# Substitutions in a minibinder against the flavin reductase RutF

The target is RutF, an NADH-FMN oxidoreductase of the flavin reductase (DIM6/NTAB) family from Actinomycetes: MTDGEALRDRVPGGPRIPRVPARDDDRAVEHTLFRSAFRQVASPVAVLLARTGRGGTRGITCTSAVSLSGRPPMLLVAVDDKTGMTATVRETGRFSVNFLAADRAAWAHAFSSRDQDLGELASVIVPGRTPVPTLAAGTSAVLECRTADVHRGGDHWILCGTVVHARFQADTEPLLYLGGSYGTFHSATGTAAPHEPPVPAVAGPASHPETPPDTQPQTQP

The starting design is a 64-residue minibinder: SFEAYLQGLLRVLRALLRRLGAAIRSGRATEAQIQKIIREINEVLRWLDDFAREEAEERRRRGQ

Predicted starting complex, target first:
């Protein structure tokens, strides 16, 4: 399997994304510097759950889940190839994203262990409203997804899911990860909440302003 | 399914109520430990309440 070769165009019917040749001053940063920079980025902590072929549950902790689209409602999550979670998700075409509550750091650790002995955690895994396992407790939000698309991103897979059921508790503080530590959200003193409604992050452009002279979108999305 | 979801929530609620009772009877649980169990119970009760509201609303839309 030639996993190290990137396909030039994996989005049929969309605009082509030009490939910029690597330059000496345009090389990827060293892995250590990359990790150090991301230690400064706060991330919500979620557990991804999926059914296995034997009717069990596989779960992983992730800090990569984000809103993708409002219409249709979609999210994405990047999962490490080494976890095998993408293969599990492909078996049923479904997964859930379970954003943890602030007092559940122990659960984040349990789902990131190489030897996943769920122990007591198994007692709070329940079927969702759709055929996907979910957490019944310890969450700020639970999103049940039908897999819409899967893309390779380096040593990770990007799972794009259409959100087909959601539940949440607005009065629950979220679990965040920052700088190697778990924490929660605290508003800045005296600062009002953002005035703008949240805008889903766009993982890839649907369309960009034309920038390089040699690349033109051939079709509109 | 709706039935599987409901039965799962009820199973978890029963287990949490047993844990709460055991913690109180032991006399050794901290206040923080007891409150954590209570928060989980309240979370599951909220999901059950939401489910009941959705079912009642669905029946009204169907004219039942």

The binder's two helices face a site that includes target residues Asp103 and Arg104, parts of the stretch from Glu120 to Arg129, the Ala136–Thr139 loop, and a strand leading to Gln169. Every residue numbered above 100 belongs to the target, and all others named here belong to the binder.

All structures and outcomes come from a predictive model, so real binding may differ. Each candidate is made from and compared with the working design, the best so far.

## 1. Y5Q/K36Y

Binder Tyr5 rests against target Gly128, Arg129 and Arg167, while Lys36 touches the similarly charged Arg104. What happens when they become glutamine and tyrosine?

Prediction: The candidate is expected to be a weaker binder, and the model cannot place it reliably. Losing the Tyr5 ring may cost packing, but either substitution could be responsible.

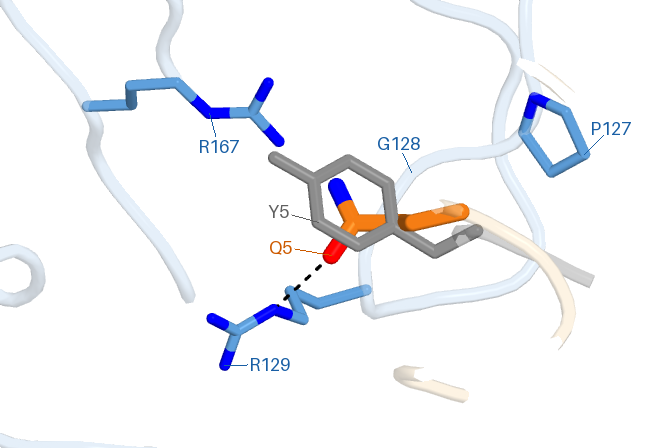
Y5Q beside target Pro127, Gly128, Arg129 and Arg167, with the old side chain gray, the new one orange and target residues blue. Throughout, dashed lines are the polar contacts of just the one model drawn; some don't hold up in repeat predictions, and the text doesn't count them.

## 2. R11H/W47D

Binder Arg11 hydrogen-bonds to the backbone of target Ser123 and Ile125. Trp47 bonds to the Ala136 backbone and lies against Arg167, Phe168 and Gln169. How do histidine and aspartate compare?

Prediction: The pair is predicted to weaken binding greatly, and no dependable arrangement emerges. The shorter histidine may miss the backbone, and aspartate cannot donate tryptophan's hydrogen bond.

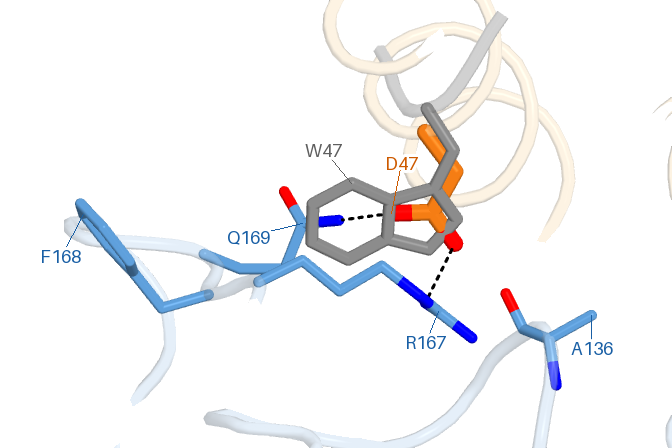
W47D with target Ala136, Arg167, Phe168 and Gln169.

## 3. R46V/E54F

On the binder's second helix, Arg46 touches target Gln169 and forms a salt bridge with Asp171, while Glu54 forms one with Arg129. What do valine and phenylalanine do here?

Prediction: Predicted binding is reduced, with the binder's placement uncertain. Nonpolar side chains cannot form either salt bridge, which may explain the decline.

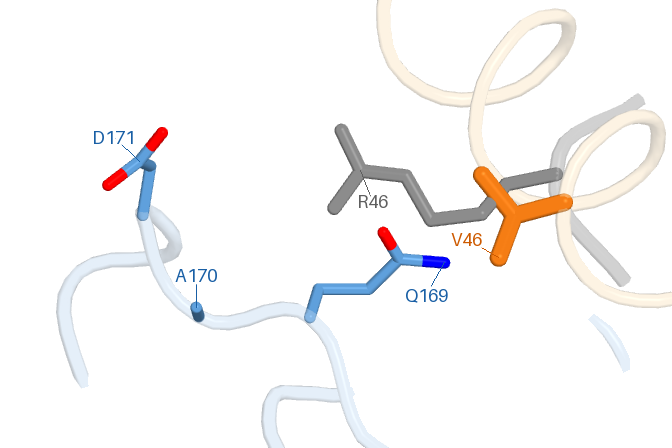
R46V with target Gln169, Ala170 and Asp171.

## 4. F2S

Phe2, at the start of the binder's first helix, leans on target Arg129. What follows from a small, polar serine?

Prediction: F2S is predicted to strengthen binding greatly and enters the working design. Ser2 hydrogen-bonds to Arg129, and binder Glu55 gains a salt bridge to the same arginine. Removing the ring probably lets polar partners gather around that charge.

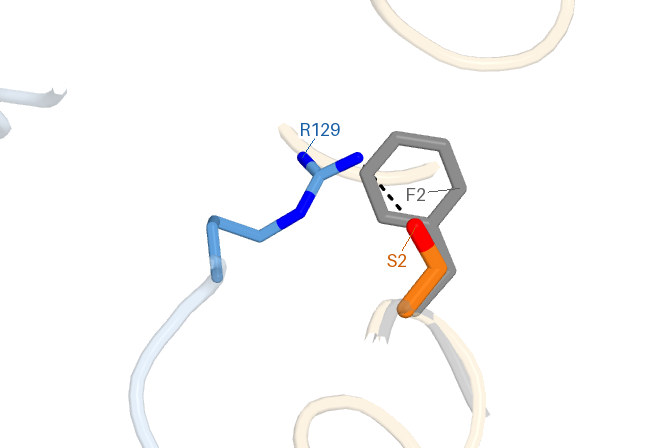
F2S with target Arg129.

## 5. E43Q

Binder Glu43 touches target Ala137 and Gln169, and hydrogen-bonds to the Gly138 and Thr139 backbone and the Thr139 side chain. How does its neutral counterpart, glutamine, fare?

Prediction: The predicted effect is strongly negative. Gln43 keeps only the Thr139 backbone bond and the Gln169 contact. Binder Trp47 settles against Ala136 but loses its hydrogen bond there, along with its packing on Phe168 and Gln169. A charged carboxylate likely suits the loop's backbone NH groups better than an amide does.

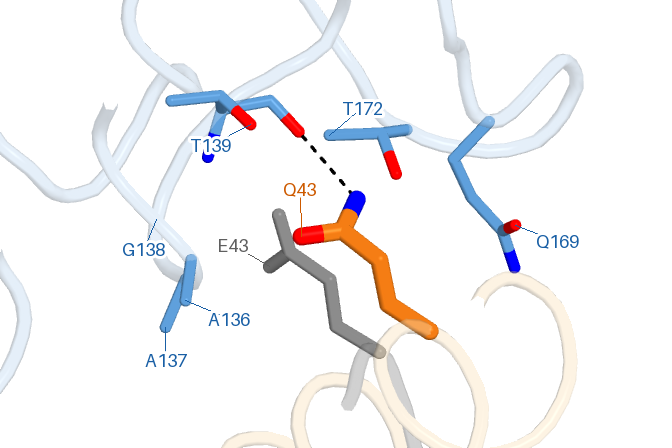
E43Q with the target's Ala136–Thr139 loop and Gln169.

## 6. R46N/W47N

Binder Arg46 engages target Gln169 and Asp171, while Trp47 bonds to the Ala136 backbone and covers Arg167 through Gln169. What if both become asparagine?

Prediction: Predicted binding is essentially unchanged, so the working design stays. Both asparagines hydrogen-bond to Gln169, and Asn47 preserves the Ala136 bond. Binder Arg19 gains a salt bridge with Glu120, while Glu43 loses its bonds to Thr139. The new polar contacts may offset what is lost, including the ring's packing.

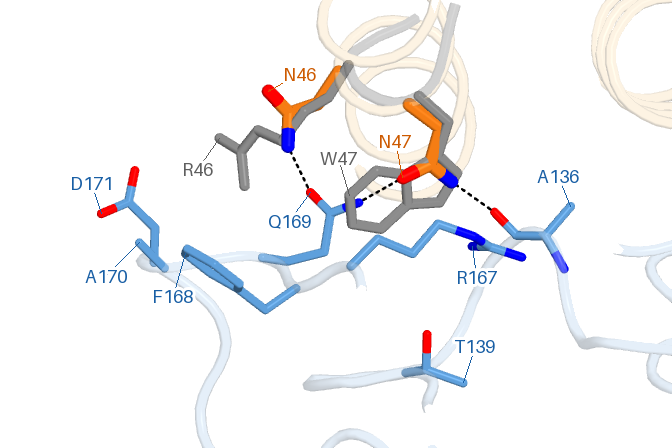
R46N/W47N with target Ala136, Arg167, Phe168, Gln169 and Asp171.

## 7. V44W

Val44, on the binder's second helix, only grazes target Ala136. What does a much larger tryptophan do?

Prediction: It is predicted to destabilize the complex severely, leaving no trustworthy binding position. There is probably too little room for the ring beside the target loop.

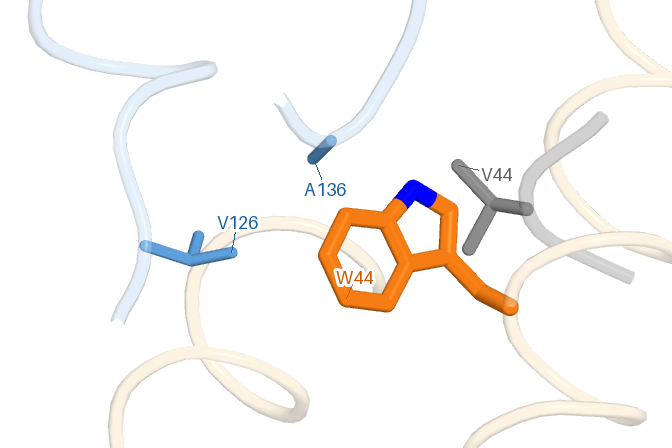
V44W with target Val126 and Ala136.

## 8. V12S/E43W

Binder Val12 nestles against target Val124 and Ala136, and Glu43 bonds to Gly138 and Thr139. What is the effect of serine and tryptophan in their places?

Prediction: This candidate is expected to be a far weaker binder, and its contacts cannot be read with confidence. Serine may give up hydrophobic packing and tryptophan may crowd the loop, though their effects cannot be separated.

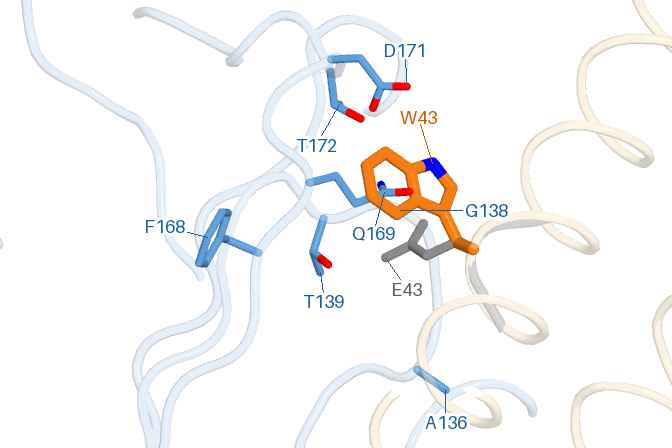
E43W, laid onto the working design's pose, with target Ala136, Gly138, Thr139 and Gln169.

## 9. R39N

Binder Arg39, on the second helix, forms a salt bridge with target Asp103. How does uncharged asparagine compare?

Prediction: The predicted effect is about neutral, and the substitution is not kept. Asn39 only brushes Asp103, while binder Trp47 gains contact with Ala136. The bridge appears to contribute little, perhaps because water competes for both charges.

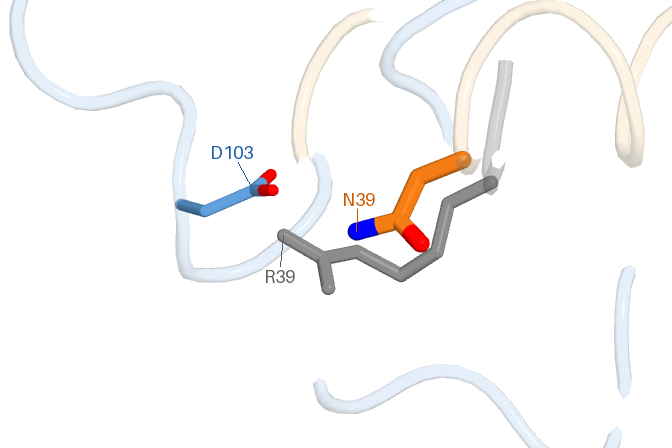
R39N with target Asp103.

## 10. E54K

Binder Glu54 pairs with target Arg129. What happens when lysine reverses its charge?

Prediction: Predicted binding is sharply reduced. Lys54 puts a positive charge near Arg129, and binder Glu43 loses its bonds to Thr139. Trading attraction for repulsion is the likely cause.

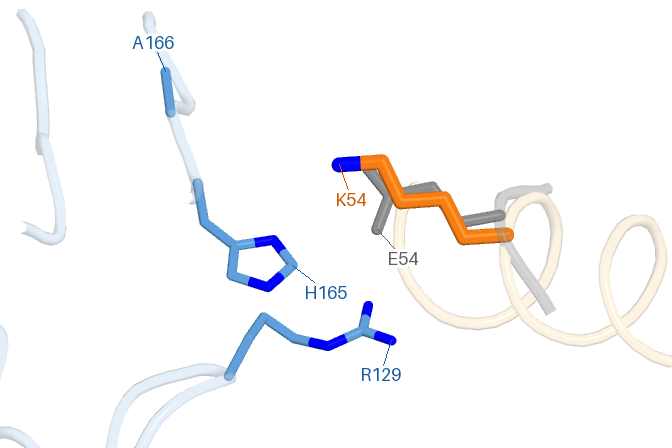
E54K with target Arg129, His165 and Ala166.

## 11. Y5Q/E54Q

Binder Tyr5 lies along target Gly128, Arg129 and Arg167, hydrogen-bonding to the last, while Glu54 bridges to Arg129. What does glutamine at both positions do?

Prediction: The pair is predicted to weaken binding substantially, and the model finds no reliable fit. Losing both a ring and a negative charge around Arg129 is a plausible reason.

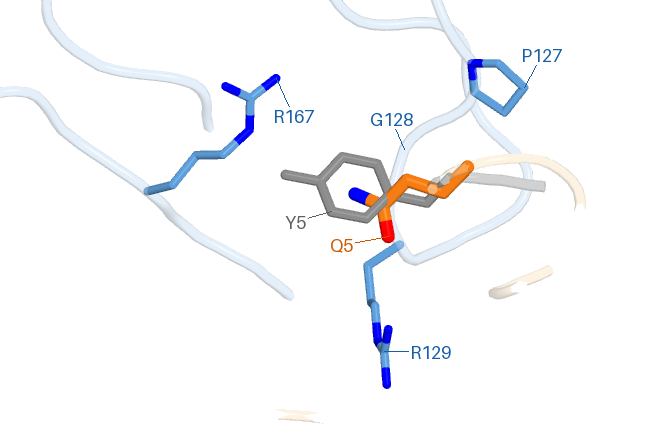
Y5Q with target Pro127, Gly128, Arg129 and Arg167.

## 12. E43Q/W47E

Binder Glu43 bonds to target Gly138 and Thr139, while Trp47 bonds to Ala136 and rests on Arg167 through Gln169. What if glutamine and glutamate shift the negative charge from position 43 to 47?

Prediction: The change is predicted to destabilize the complex greatly. Gln43 retains the old contacts, and Glu47 forms a salt bridge with Arg167 and a hydrogen bond to Gln169, but no longer engages Ala136 or Phe168. The contacts alone do not explain so large a drop, though the missing charge at 43 may contribute.

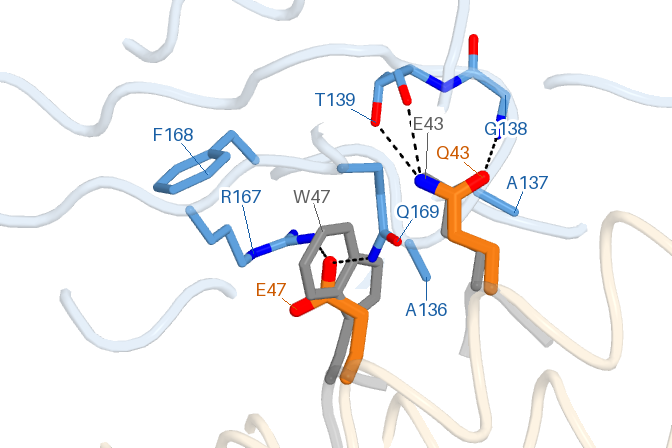
E43Q/W47E with target Ala136–Thr139 and Arg167–Gln169.

## 13. A15M

Ala15, on the binder's first helix, makes no consistent contact with the target. What comes of a longer methionine?

Prediction: Predicted binding is improved, and A15M joins F2S in the working design. Met15 reaches target Ser123, while binder Glu43 and Trp47 gain packing against Thr139 and Ala136, respectively. The flexible side chain probably fills space that alanine leaves empty.

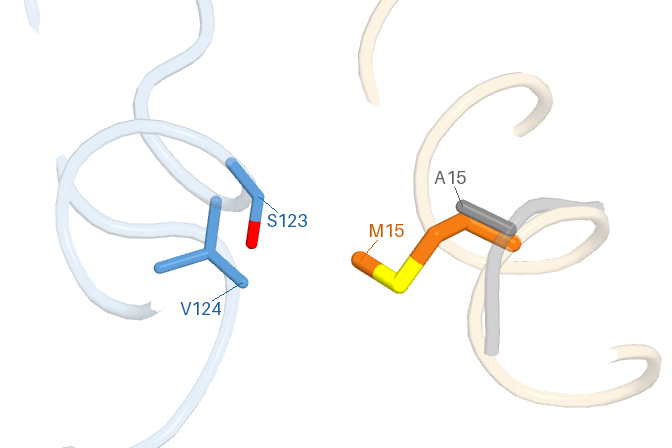
A15M with target Ser123 and Val124.

## 14. E43Q

With Met15 present, binder Glu43 touches target Ala137 and hydrogen-bonds to Gly138, Thr139 and Gln169. How does glutamine fare in this setting?

Prediction: The candidate is expected to be a much weaker binder. Gln43 holds only Gln169, and binder Glu40 and Trp47 lose their Ala137 contact and Ala136 hydrogen bond, respectively. This again suggests that the loop prefers a carboxylate.

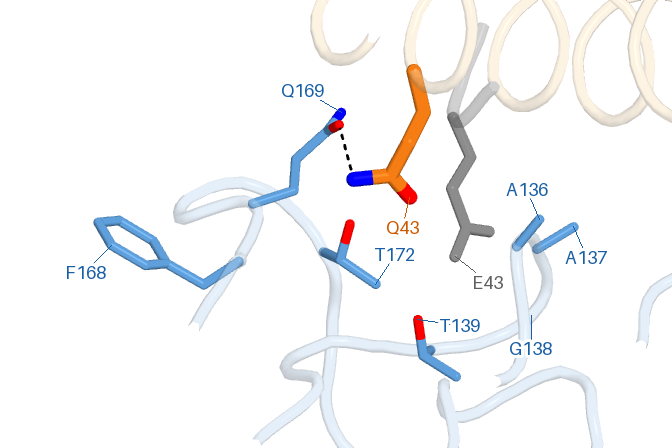
E43Q with target Ala136–Thr139, Phe168 and Gln169.

## 15. E40D/R46N

Binder Glu40 touches target Ala137 and Arg104, forming a salt bridge with the latter, and sits near the similarly charged Glu120. Arg46 engages Gln169 and Asp171. What do the shorter aspartate and asparagine do?

Prediction: Together they are predicted to stabilize the complex, and both are kept. Asp40 retains the Arg104 bridge and Ala137 contact, still near Glu120, while Asn46 hydrogen-bonds to the Phe168 backbone. Shorter side chains may fit more snugly, but neither substitution can be credited alone.

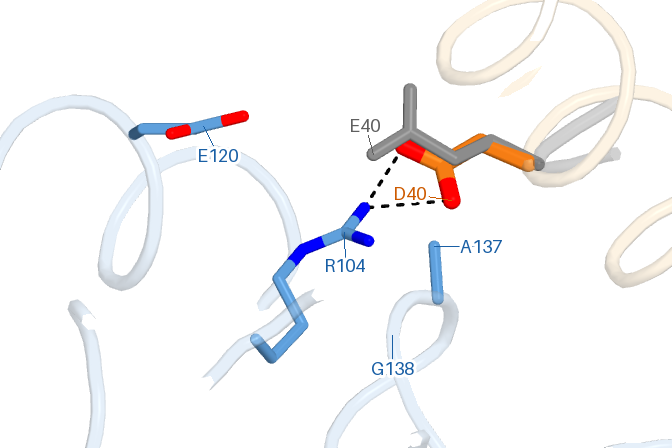
E40D with target Arg104, Glu120, Ala137 and Gly138.

## Which design comes out best?

The design carrying F2S/A15M/E40D/R46N has a confidently modelled interface and is predicted to bind far more strongly than the start: SSEAYLQGLLRVLRMLLRRLGAAIRSGRATEAQIQKIIRDINEVLNWLDDFAREEAEERRRRGQ

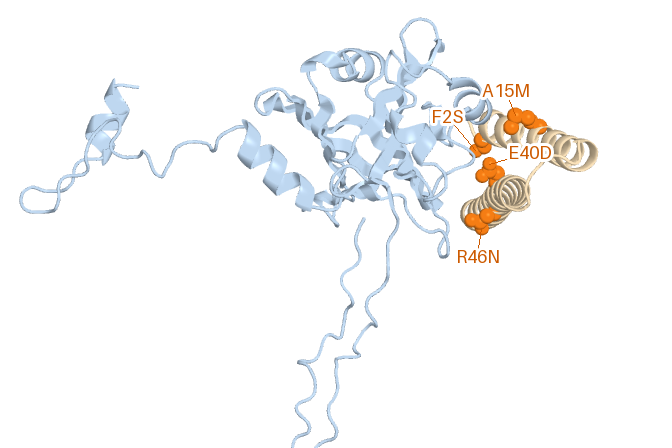
The final complex, with the target pale blue, the binder pale orange and side chains that differ from the start as orange spheres.

## What does this target want from a binder?

At the target's Ala136–Thr139 loop, the predictions favor glutamate at binder position 43, where even glutamine fares much worse. Position 47 seems to suit a hydrogen-bond donor for the Ala136 backbone, either tryptophan or, alongside Asn46, asparagine.

Around target Arg129, they favor a small polar serine at position 2 and negative charge from Glu54, with Glu55 also in contact. Methionine at 15 and the Asp40/Asn46 pair add predicted strength, while the Arg39 salt bridge appears dispensable. Packing from binder Tyr5 and Val12 and backbone bonds from Arg11 look worth keeping, although these residues are only changed in pairs.

The predictions argue against removing the charge at 43, placing a positive charge at 54 or adding a bulky ring at 44, and, less certainly, against an acidic side chain at 47.